# Minibinder design against an ANTAR domain-containing protein from Rhizobium oryziradicis

Target sequence: MAMSDNIHLERWALERAHNIMLHEGMSLMNAAQWLDKQQTRKSTQNLRDAIQRSLIDAAMLKKPAAPTDETGNS

Starting binder: LSDFFERVGNFLLRFIRLLRSGRATLESVRELRRELERIIREFEEEAEEAPEEEKEEAEIKKHLLEALKEAIEAFEEILEFVERRRRA

Computed backbone of the complex, before any changes:
Amino acid sequence: MAMSDNIHLERWALERAHNIMLHEGMSLMNAAQWLDKQQTRKSTQNLRDAIQRSLIDAAMLKKPAAPTDETGNS
Amino acid sequence: LSDFFERVGNFLLRFIRLLRSGRATLESVRELRRELERIIREFEEEAEEAPEEEKEEAEIKKHLLEALKEAIEAFEEILEFVERRRRA
């Protein structure tokens, strides 16, 4: 149903963003705190790449086929 | 800016906590974006007057802030796209 799909899509986006910021954002913060110029540039690129993939995934909106049977929905 | 990394760290933790809560709204994300833009403006004013020895640190801080700004803006776009699809 449309309501259920919207909740899953919104949750997907929030969980994806949370994981990106937790891993790539914190790595970038650490590199910058250590004043490591090379690592800061690498972490910035990693963060941009992760965000770009999320934007592409959102624009395509391919439905995940696997979890349609409420198995993880309790 | 003596507490620059503490202030940016607090911003990042607030952002992560908001995303984790599952209750992020466009309004709450915009408030965080405005806070980050304020930090950026204050930083840019200080970076213009930075002594030569601190210019490399200022560039690293600038990269950090720009990357965080791009991240929050991109996430805002994702949320706007999700909401528009809900209405369509």

All structures and changes in binding described here were computational predictions, not laboratory measurements.

## 1. Glutamate 70 to phenylalanine

In the variant with binder glutamate 70 changed to phenylalanine, the predicted interaction with the target was preserved. Glu70, in helix 3, had formed a salt bridge with target Arg48, whereas the ring lay against Arg48 and Ile51. The added nonpolar contact may have offset the loss of this bridge and of another between binder Arg86 and target Glu10. The starting design remained the parent.

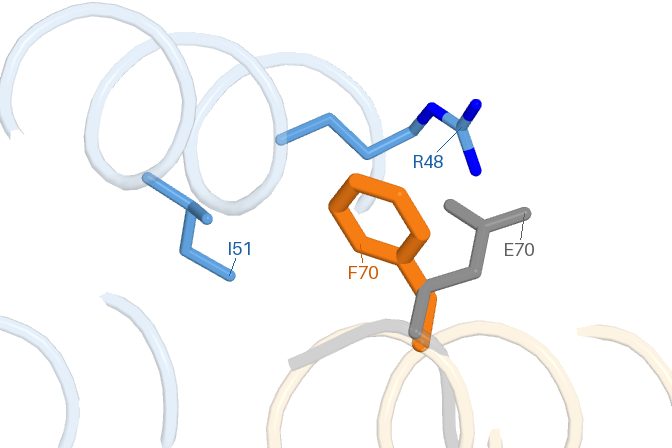
Glutamate 70 to phenylalanine near target Arg48 and Ile51, with the old side chain gray, the new one orange and target residues blue. Throughout, dashed lines are the polar contacts of just the one model drawn; the description keeps to bonds found in a majority of the models.

## 2. Alanine 71 to phenylalanine

Relative to the parent, alanine 71 to phenylalanine seemed to disfavor complex formation in the model. Ala71 had only grazed target Met21, Leu47 and Ile51. The ring reached target Ala17, Ile20, Met21 and Ile51, but binder Ala67 lost contact with target Thr44. A bulky group here may have shifted helix 3, and the mutation was dropped.

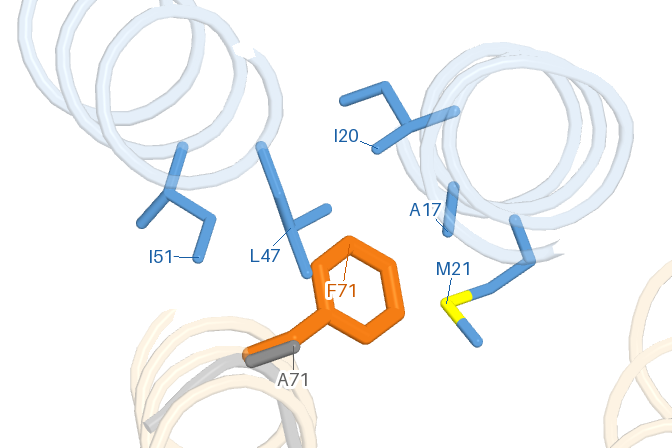
Alanine 71 to phenylalanine with target Ala17, Ile20, Met21, Leu47 and Ile51.

## 3. Leucine 12 to isoleucine

Leucine 12 to isoleucine appeared to lower the predicted affinity. Leu12, in helix 1, had rested on target Met26 and Met29, while isoleucine held only Met29. Branching closer to the backbone probably left it less able to span both methionines. Leu12 was retained.

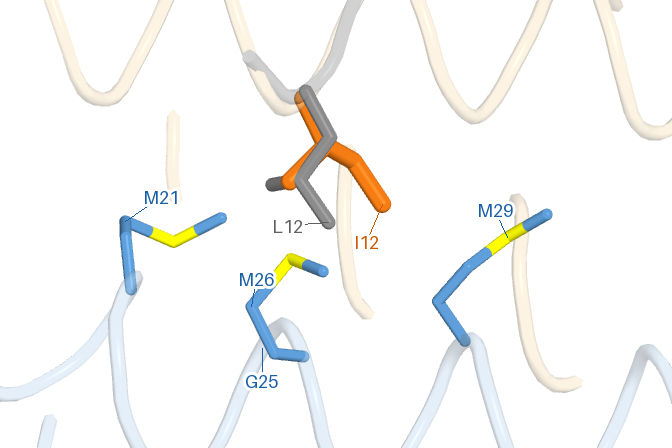
Leucine 12 to isoleucine with target Met21, Gly25, Met26 and Met29.

## 4. Valine 82 to isoleucine

Given valine 82 to isoleucine, the variant was expected to surpass the parent in binding the target. Both side chains, near the end of helix 3, met target Leu9 and Glu10. With the partners unchanged, the extra carbon may simply have filled the space more snugly. This variant became the parent.

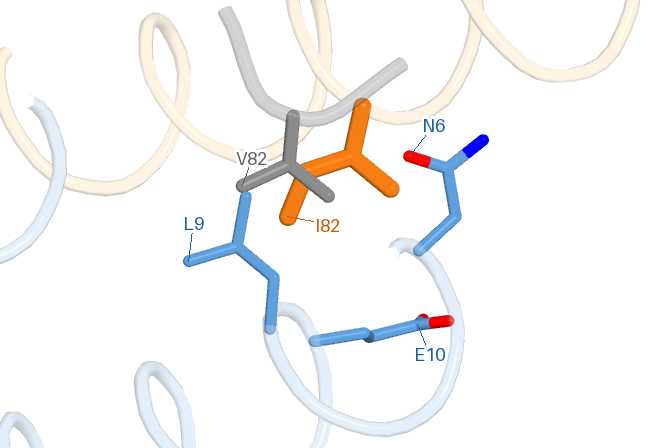
Valine 82 to isoleucine with target Asn6, Leu9 and Glu10.

## 5. Glutamate 56 to aspartate

With glutamate 56 changed to aspartate, the modelled interaction held steady. Glu56 had made only glancing contact with target Lys37, and the shorter acid formed a salt bridge with it. Water competes for exposed charges, which could explain why the pairing added so little. The parent was unchanged.

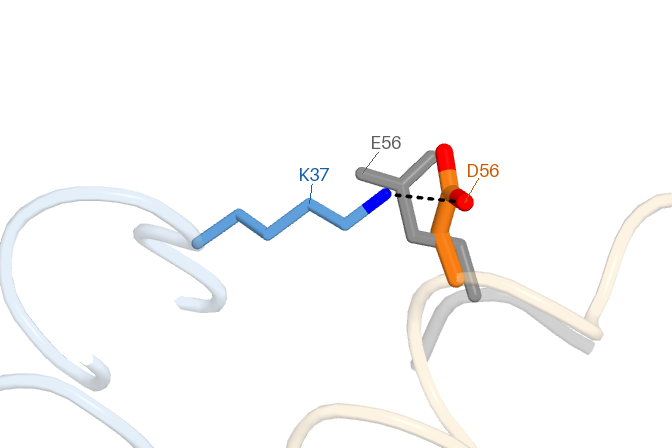
Glutamate 56 to aspartate beside target Lys37.

## 6. Arginine 86 to tyrosine

Compared with the parent, arginine 86 to tyrosine was predicted to disfavor complex formation. In this parent, Arg86 only brushed target Asn6, whereas tyrosine lay against Asn6 and Leu9. The added contact did not explain the decline, although losing a positive charge near target Glu10 may have mattered. Arg86 stayed.

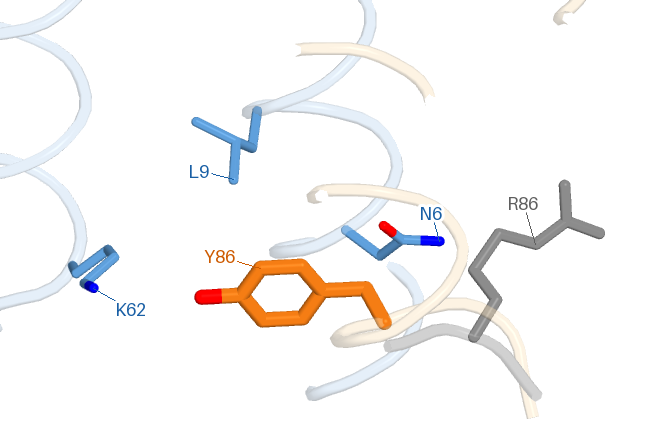
Arginine 86 to tyrosine with target Asn6, Leu9 and Lys62.

## 7. Leucine 12 to tyrosine and phenylalanine 75 to valine

Together, leucine 12 to tyrosine and phenylalanine 75 to valine seemed to leave predicted affinity where it was. Tyr12 kept leucine's contacts with target Met26 and Met29, added Met21 and Gly25, and hydrogen-bonded to the backbone of Met21 and Met26. Val75 scarcely reached target Ala17, on which phenylalanine had rested. Binder Phe5 and Ile16 also lost methionine contacts. Gains and losses may have cancelled, and neither mutation was kept.

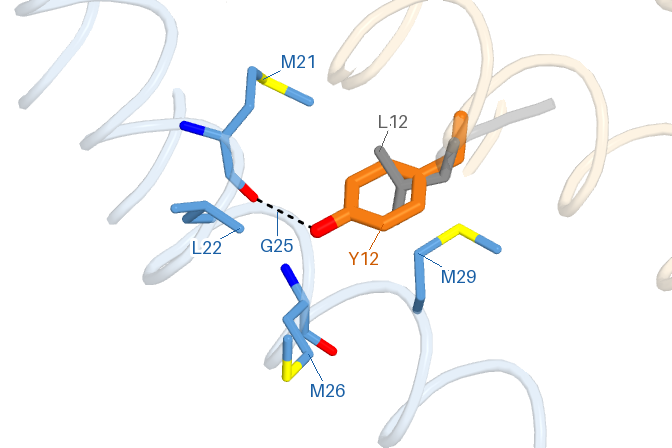
Leucine 12 to tyrosine with target Met21, Leu22, Gly25, Met26 and Met29.

## 8. Phenylalanine 15 to leucine and isoleucine 16 to glutamine

Given phenylalanine 15 to leucine and isoleucine 16 to glutamine, the variant was expected to fall far short of the parent in binding. Leu15 still met target Met21. Gln16, however, traded isoleucine's nonpolar contacts with target Met21, Leu22 and Met26 for a hydrogen bond to the Met21 backbone, and binder Leu19 came away from Met21. Thinner hydrophobic cover was a plausible cause, though neither mutation could be singled out. Both were discarded.

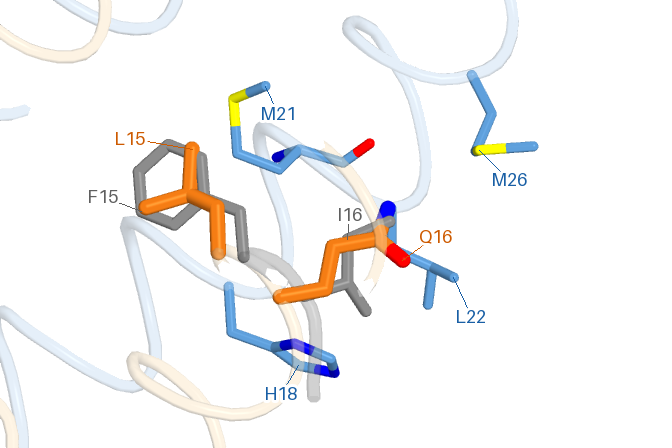
Isoleucine 16 to glutamine and phenylalanine 15 to leucine with target His18, Met21, Leu22 and Met26.

## 9. Glutamate 59 to leucine

In the glutamate 59 to leucine variant, the predicted interaction was greatly weakened. Glu59 had formed a salt bridge with target Lys37, while leucine found no stable partner, and neighboring binder Ile60 lost target Thr40. The acid probably helped hold this part of helix 3 against a basic patch. Glu59 was retained.

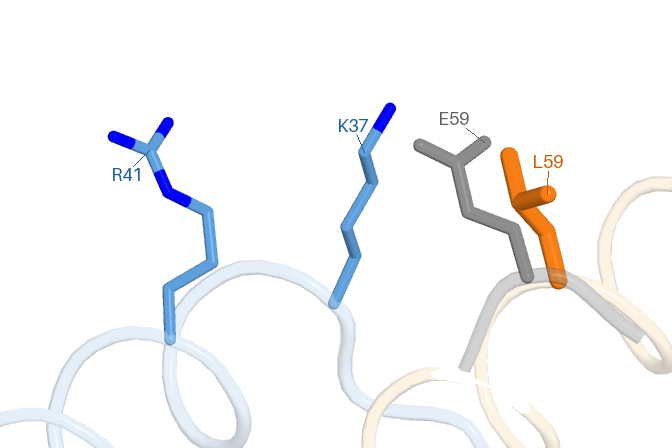
Glutamate 59 to leucine near target Lys37 and Arg41.

## 10. Glutamate 56 to aspartate and phenylalanine 75 to leucine

Relative to the parent, glutamate 56 to aspartate with phenylalanine 75 to leucine seemed to favor complex formation in the model. Asp56 again paired with target Lys37, Leu75 kept the ring's contact with target Ala17, and binder Ile82 gained target Asn6. Because Asp56 alone had been neutral on the same parent, Leu75 probably made the difference, alone or in combination. Leucine may have fitted better than the rigid ring while reaching further than valine. Both mutations were carried forward.

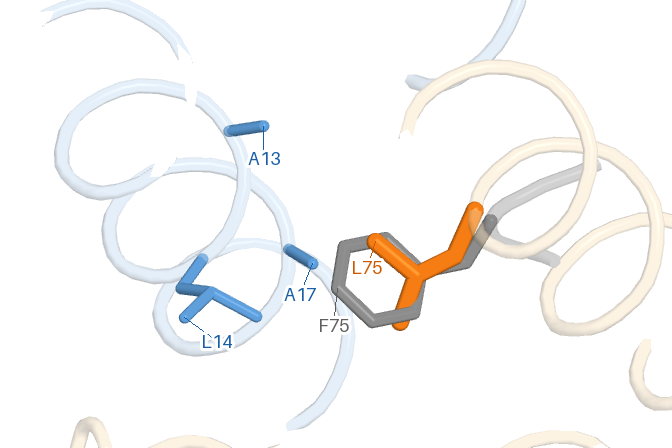
Phenylalanine 75 to leucine with target Ala13, Leu14 and Ala17.

## 11. Leucine 79 to histidine

Leucine 79 to histidine appeared to leave predicted affinity far lower. Both residues merely skimmed target Glu10. Binder Ile82 lost target Asn6 and binder Arg85 gained target Leu9, but these shifts hardly explained so large a drop. Leu79 may have supported the binder's own fold, and it was retained.

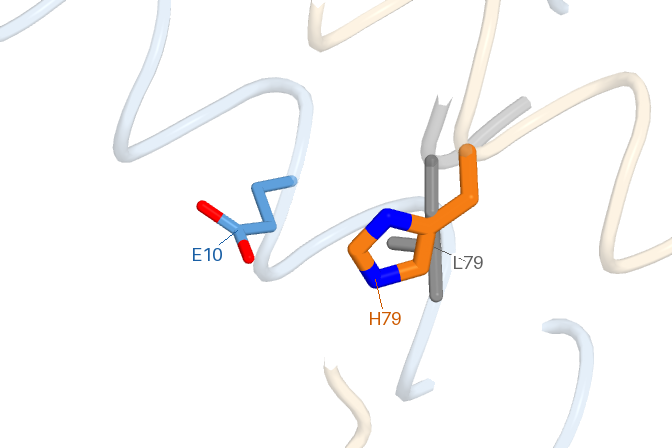
Leucine 79 to histidine near target Glu10.

## 12. Phenylalanine 15 to asparagine

With phenylalanine 15 changed to asparagine, the variant was expected to bind much less well than the parent. The ring had lain against target Met21, which the small polar amide scarcely reached. As in step 8, this suggested that Met21 needed substantial nonpolar cover. The mutation was dropped.

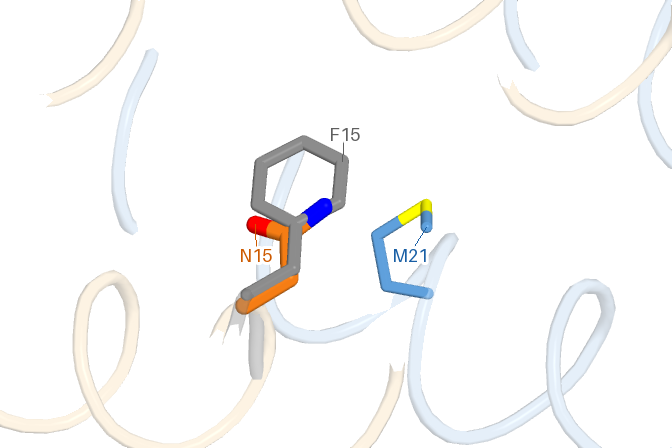
Phenylalanine 15 to asparagine beside target Met21.

## 13. Arginine 20 to lysine

In the arginine 20 to lysine variant, the computed interaction was essentially maintained. Both side chains lay against target His18, so a long, positively charged residue of either kind apparently served at this end of helix 1. The parent kept Arg20.

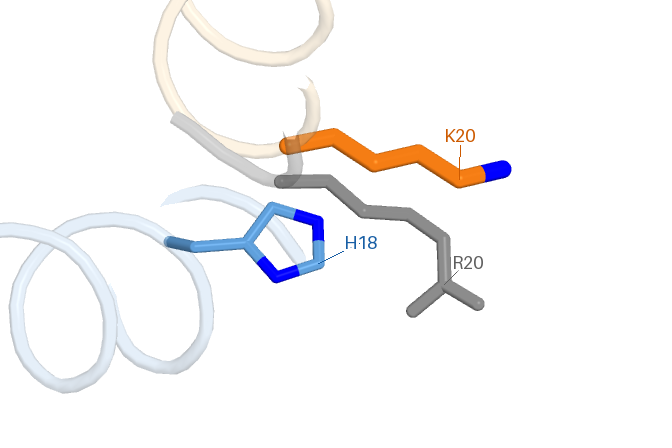
Arginine 20 to lysine beside target His18.

## 14. Alanine 71 to aspartate

Against the parent, alanine 71 to aspartate was predicted to strongly disfavor complex formation. Aspartate met the same target residues as alanine, Met21 and Ile51, but placed a charge between them with no ionic partner. Stripping water from such a group was probably costly. Together with step 2, this pointed to a site suited to something small and nonpolar. Ala71 stayed.

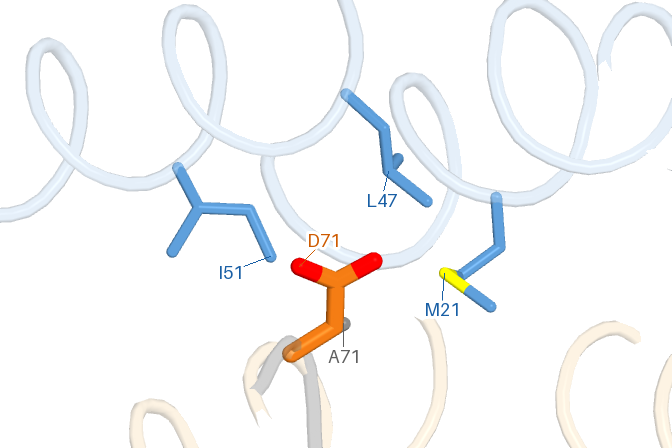
Alanine 71 to aspartate with target Met21, Leu47 and Ile51.

## 15. Glutamate 59 to leucine and isoleucine 60 to methionine

Glutamate 59 to leucine combined with isoleucine 60 to methionine seemed to lower predicted affinity sharply. The salt bridge from Glu59, made to target Arg41 in this parent, disappeared. Met60 kept isoleucine's contacts with target Leu35, Lys37 and Thr40 but lost Ala32. Leu59 alone had caused a large drop in step 9, so methionine's own effect was unclear, beyond failing to rescue it. Neither mutation was kept.

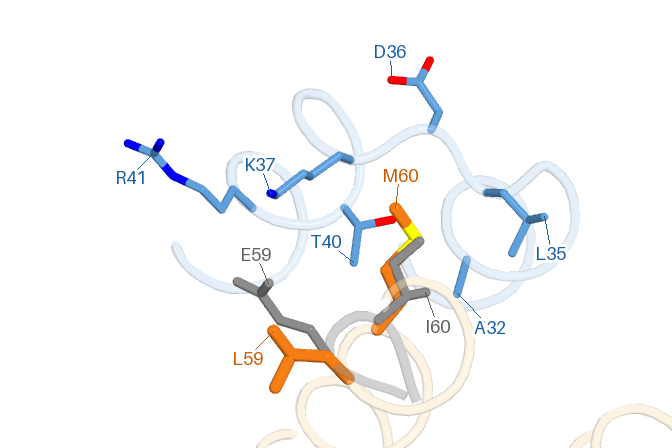
Isoleucine 60 to methionine and glutamate 59 to leucine with target Ala32, Leu35, Asp36, Lys37, Thr40 and Arg41.

## 16. Glutamate 70 to methionine

Given glutamate 70 to methionine, the variant was expected to roughly equal the parent in binding. Methionine lay along target Arg48 instead of forming a salt bridge with it. As in step 1, nonpolar contact seemed able to stand in for the charge pair. Glu70 remained.

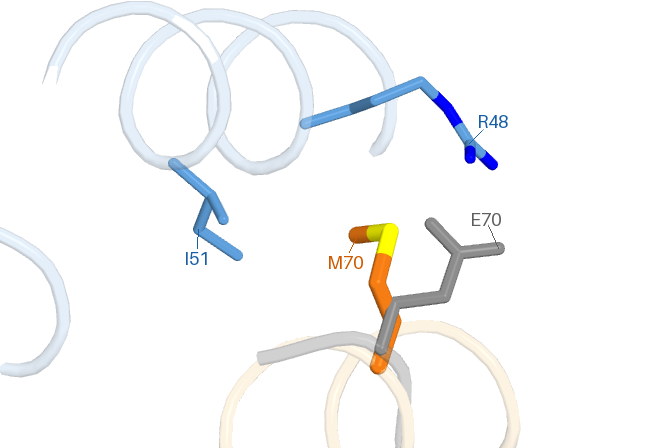
Glutamate 70 to methionine near target Arg48 and Ile51.

## 17. Leucine 64 to phenylalanine and glutamate 70 to alanine

With leucine 64 changed to phenylalanine and glutamate 70 to alanine, the predicted interaction was severely weakened. Leu64 had nestled among target Leu28, Met29 and Ala32, and Glu70 had paired with target Arg48. The variant could not be placed reliably on the target, so its contacts were unknown. Crowding by the ring was one possibility, but alanine, unlike earlier replacements at position 70, may also have been too short to reach Arg48. Both mutations were discarded.

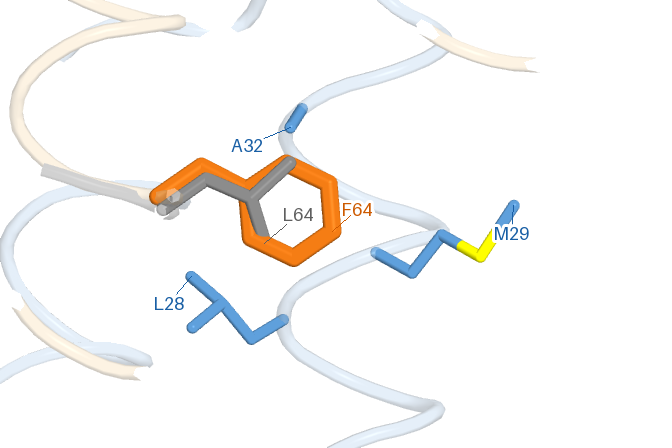
Leucine 64 to phenylalanine with target Leu28, Met29 and Ala32.

## 18. Alanine 67 to proline

Relative to the parent, alanine 67 to proline was predicted to favor complex formation. Alanine had only grazed target Leu28, Thr44 and Leu47, whereas the proline ring sat against them. The backbone of binder His63 also gained a hydrogen bond to Thr44, although binder Ala71 lost target Met21 and Ile78 lost target Leu55. Proline usually disrupts helices, but here it may have filled a hollow and, lacking an amide hydrogen, freed the His63 carbonyl one turn earlier. The mutation was kept.

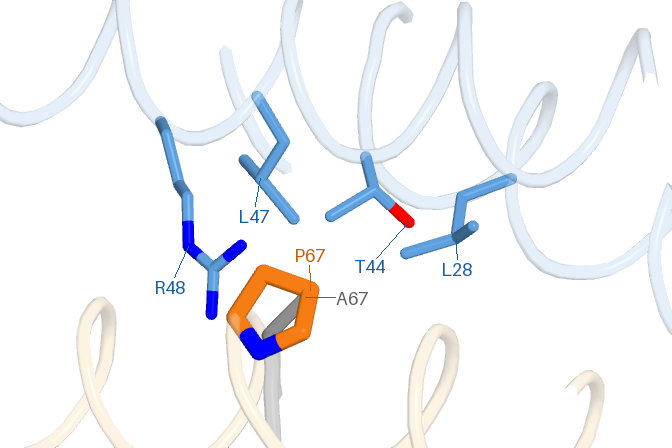
Alanine 67 to proline with target Leu28, Thr44, Leu47 and Arg48.

## Final design

The best design came from step 18 and carried Asp56, Pro67, Leu75 and Ile82. It was predicted to bind far better than the starting design, with a confidently modelled interface.

Final binder: LSDFFERVGNFLLRFIRLLRSGRATLESVRELRRELERIIREFEEEAEEAPEEEKDEAEIKKHLLEPLKEAIEALEEILEFIERRRRA

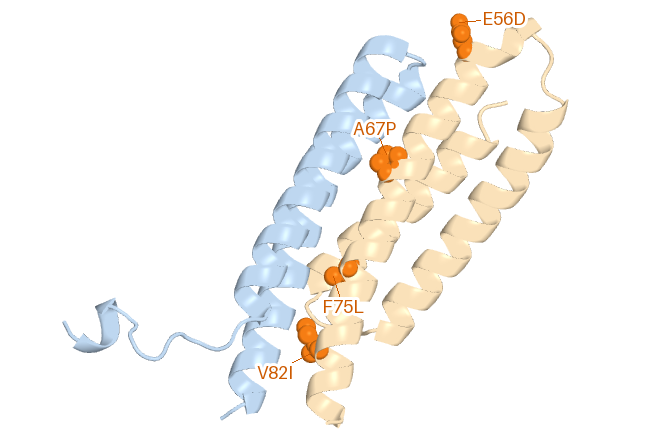
The final complex, with the target pale blue, the binder pale orange and side chains that differ from the start as orange spheres.

## What the predictions favored

The predictions favored a largely hydrophobic face built from binder helices 1 and 3. On helix 1, Phe5, Val8, Leu12, Phe15, Ile16 and Leu19 covered the region around target Met21, Met26 and Met29. Position 15 appeared to need a large nonpolar side chain, and leucine was preferred to isoleucine at 12.

On helix 3, Ile60 and Leu64 covered the surface around target Ala32, and fit seemed to matter more than bulk. The preferred residues were proline at 67 against target Leu28, Thr44 and Leu47, alanine at 71 against Ile51, probably leucine at 75 against Ala17, and isoleucine at 82 against Leu9 and Glu10. Among the charged residues, Glu59 near target Lys37 and Arg41 appeared the most important, while binder positions 20, 56 and 70 tolerated the single substitutions tried.

The changes to avoid, by these predictions, were bulk or charge at 71, polar replacements for Phe15 or Leu79, loss of the acid at 59 and tyrosine at 86. Glutamine at 16 and phenylalanine at 64 were also suspect, though each was tested only alongside another mutation.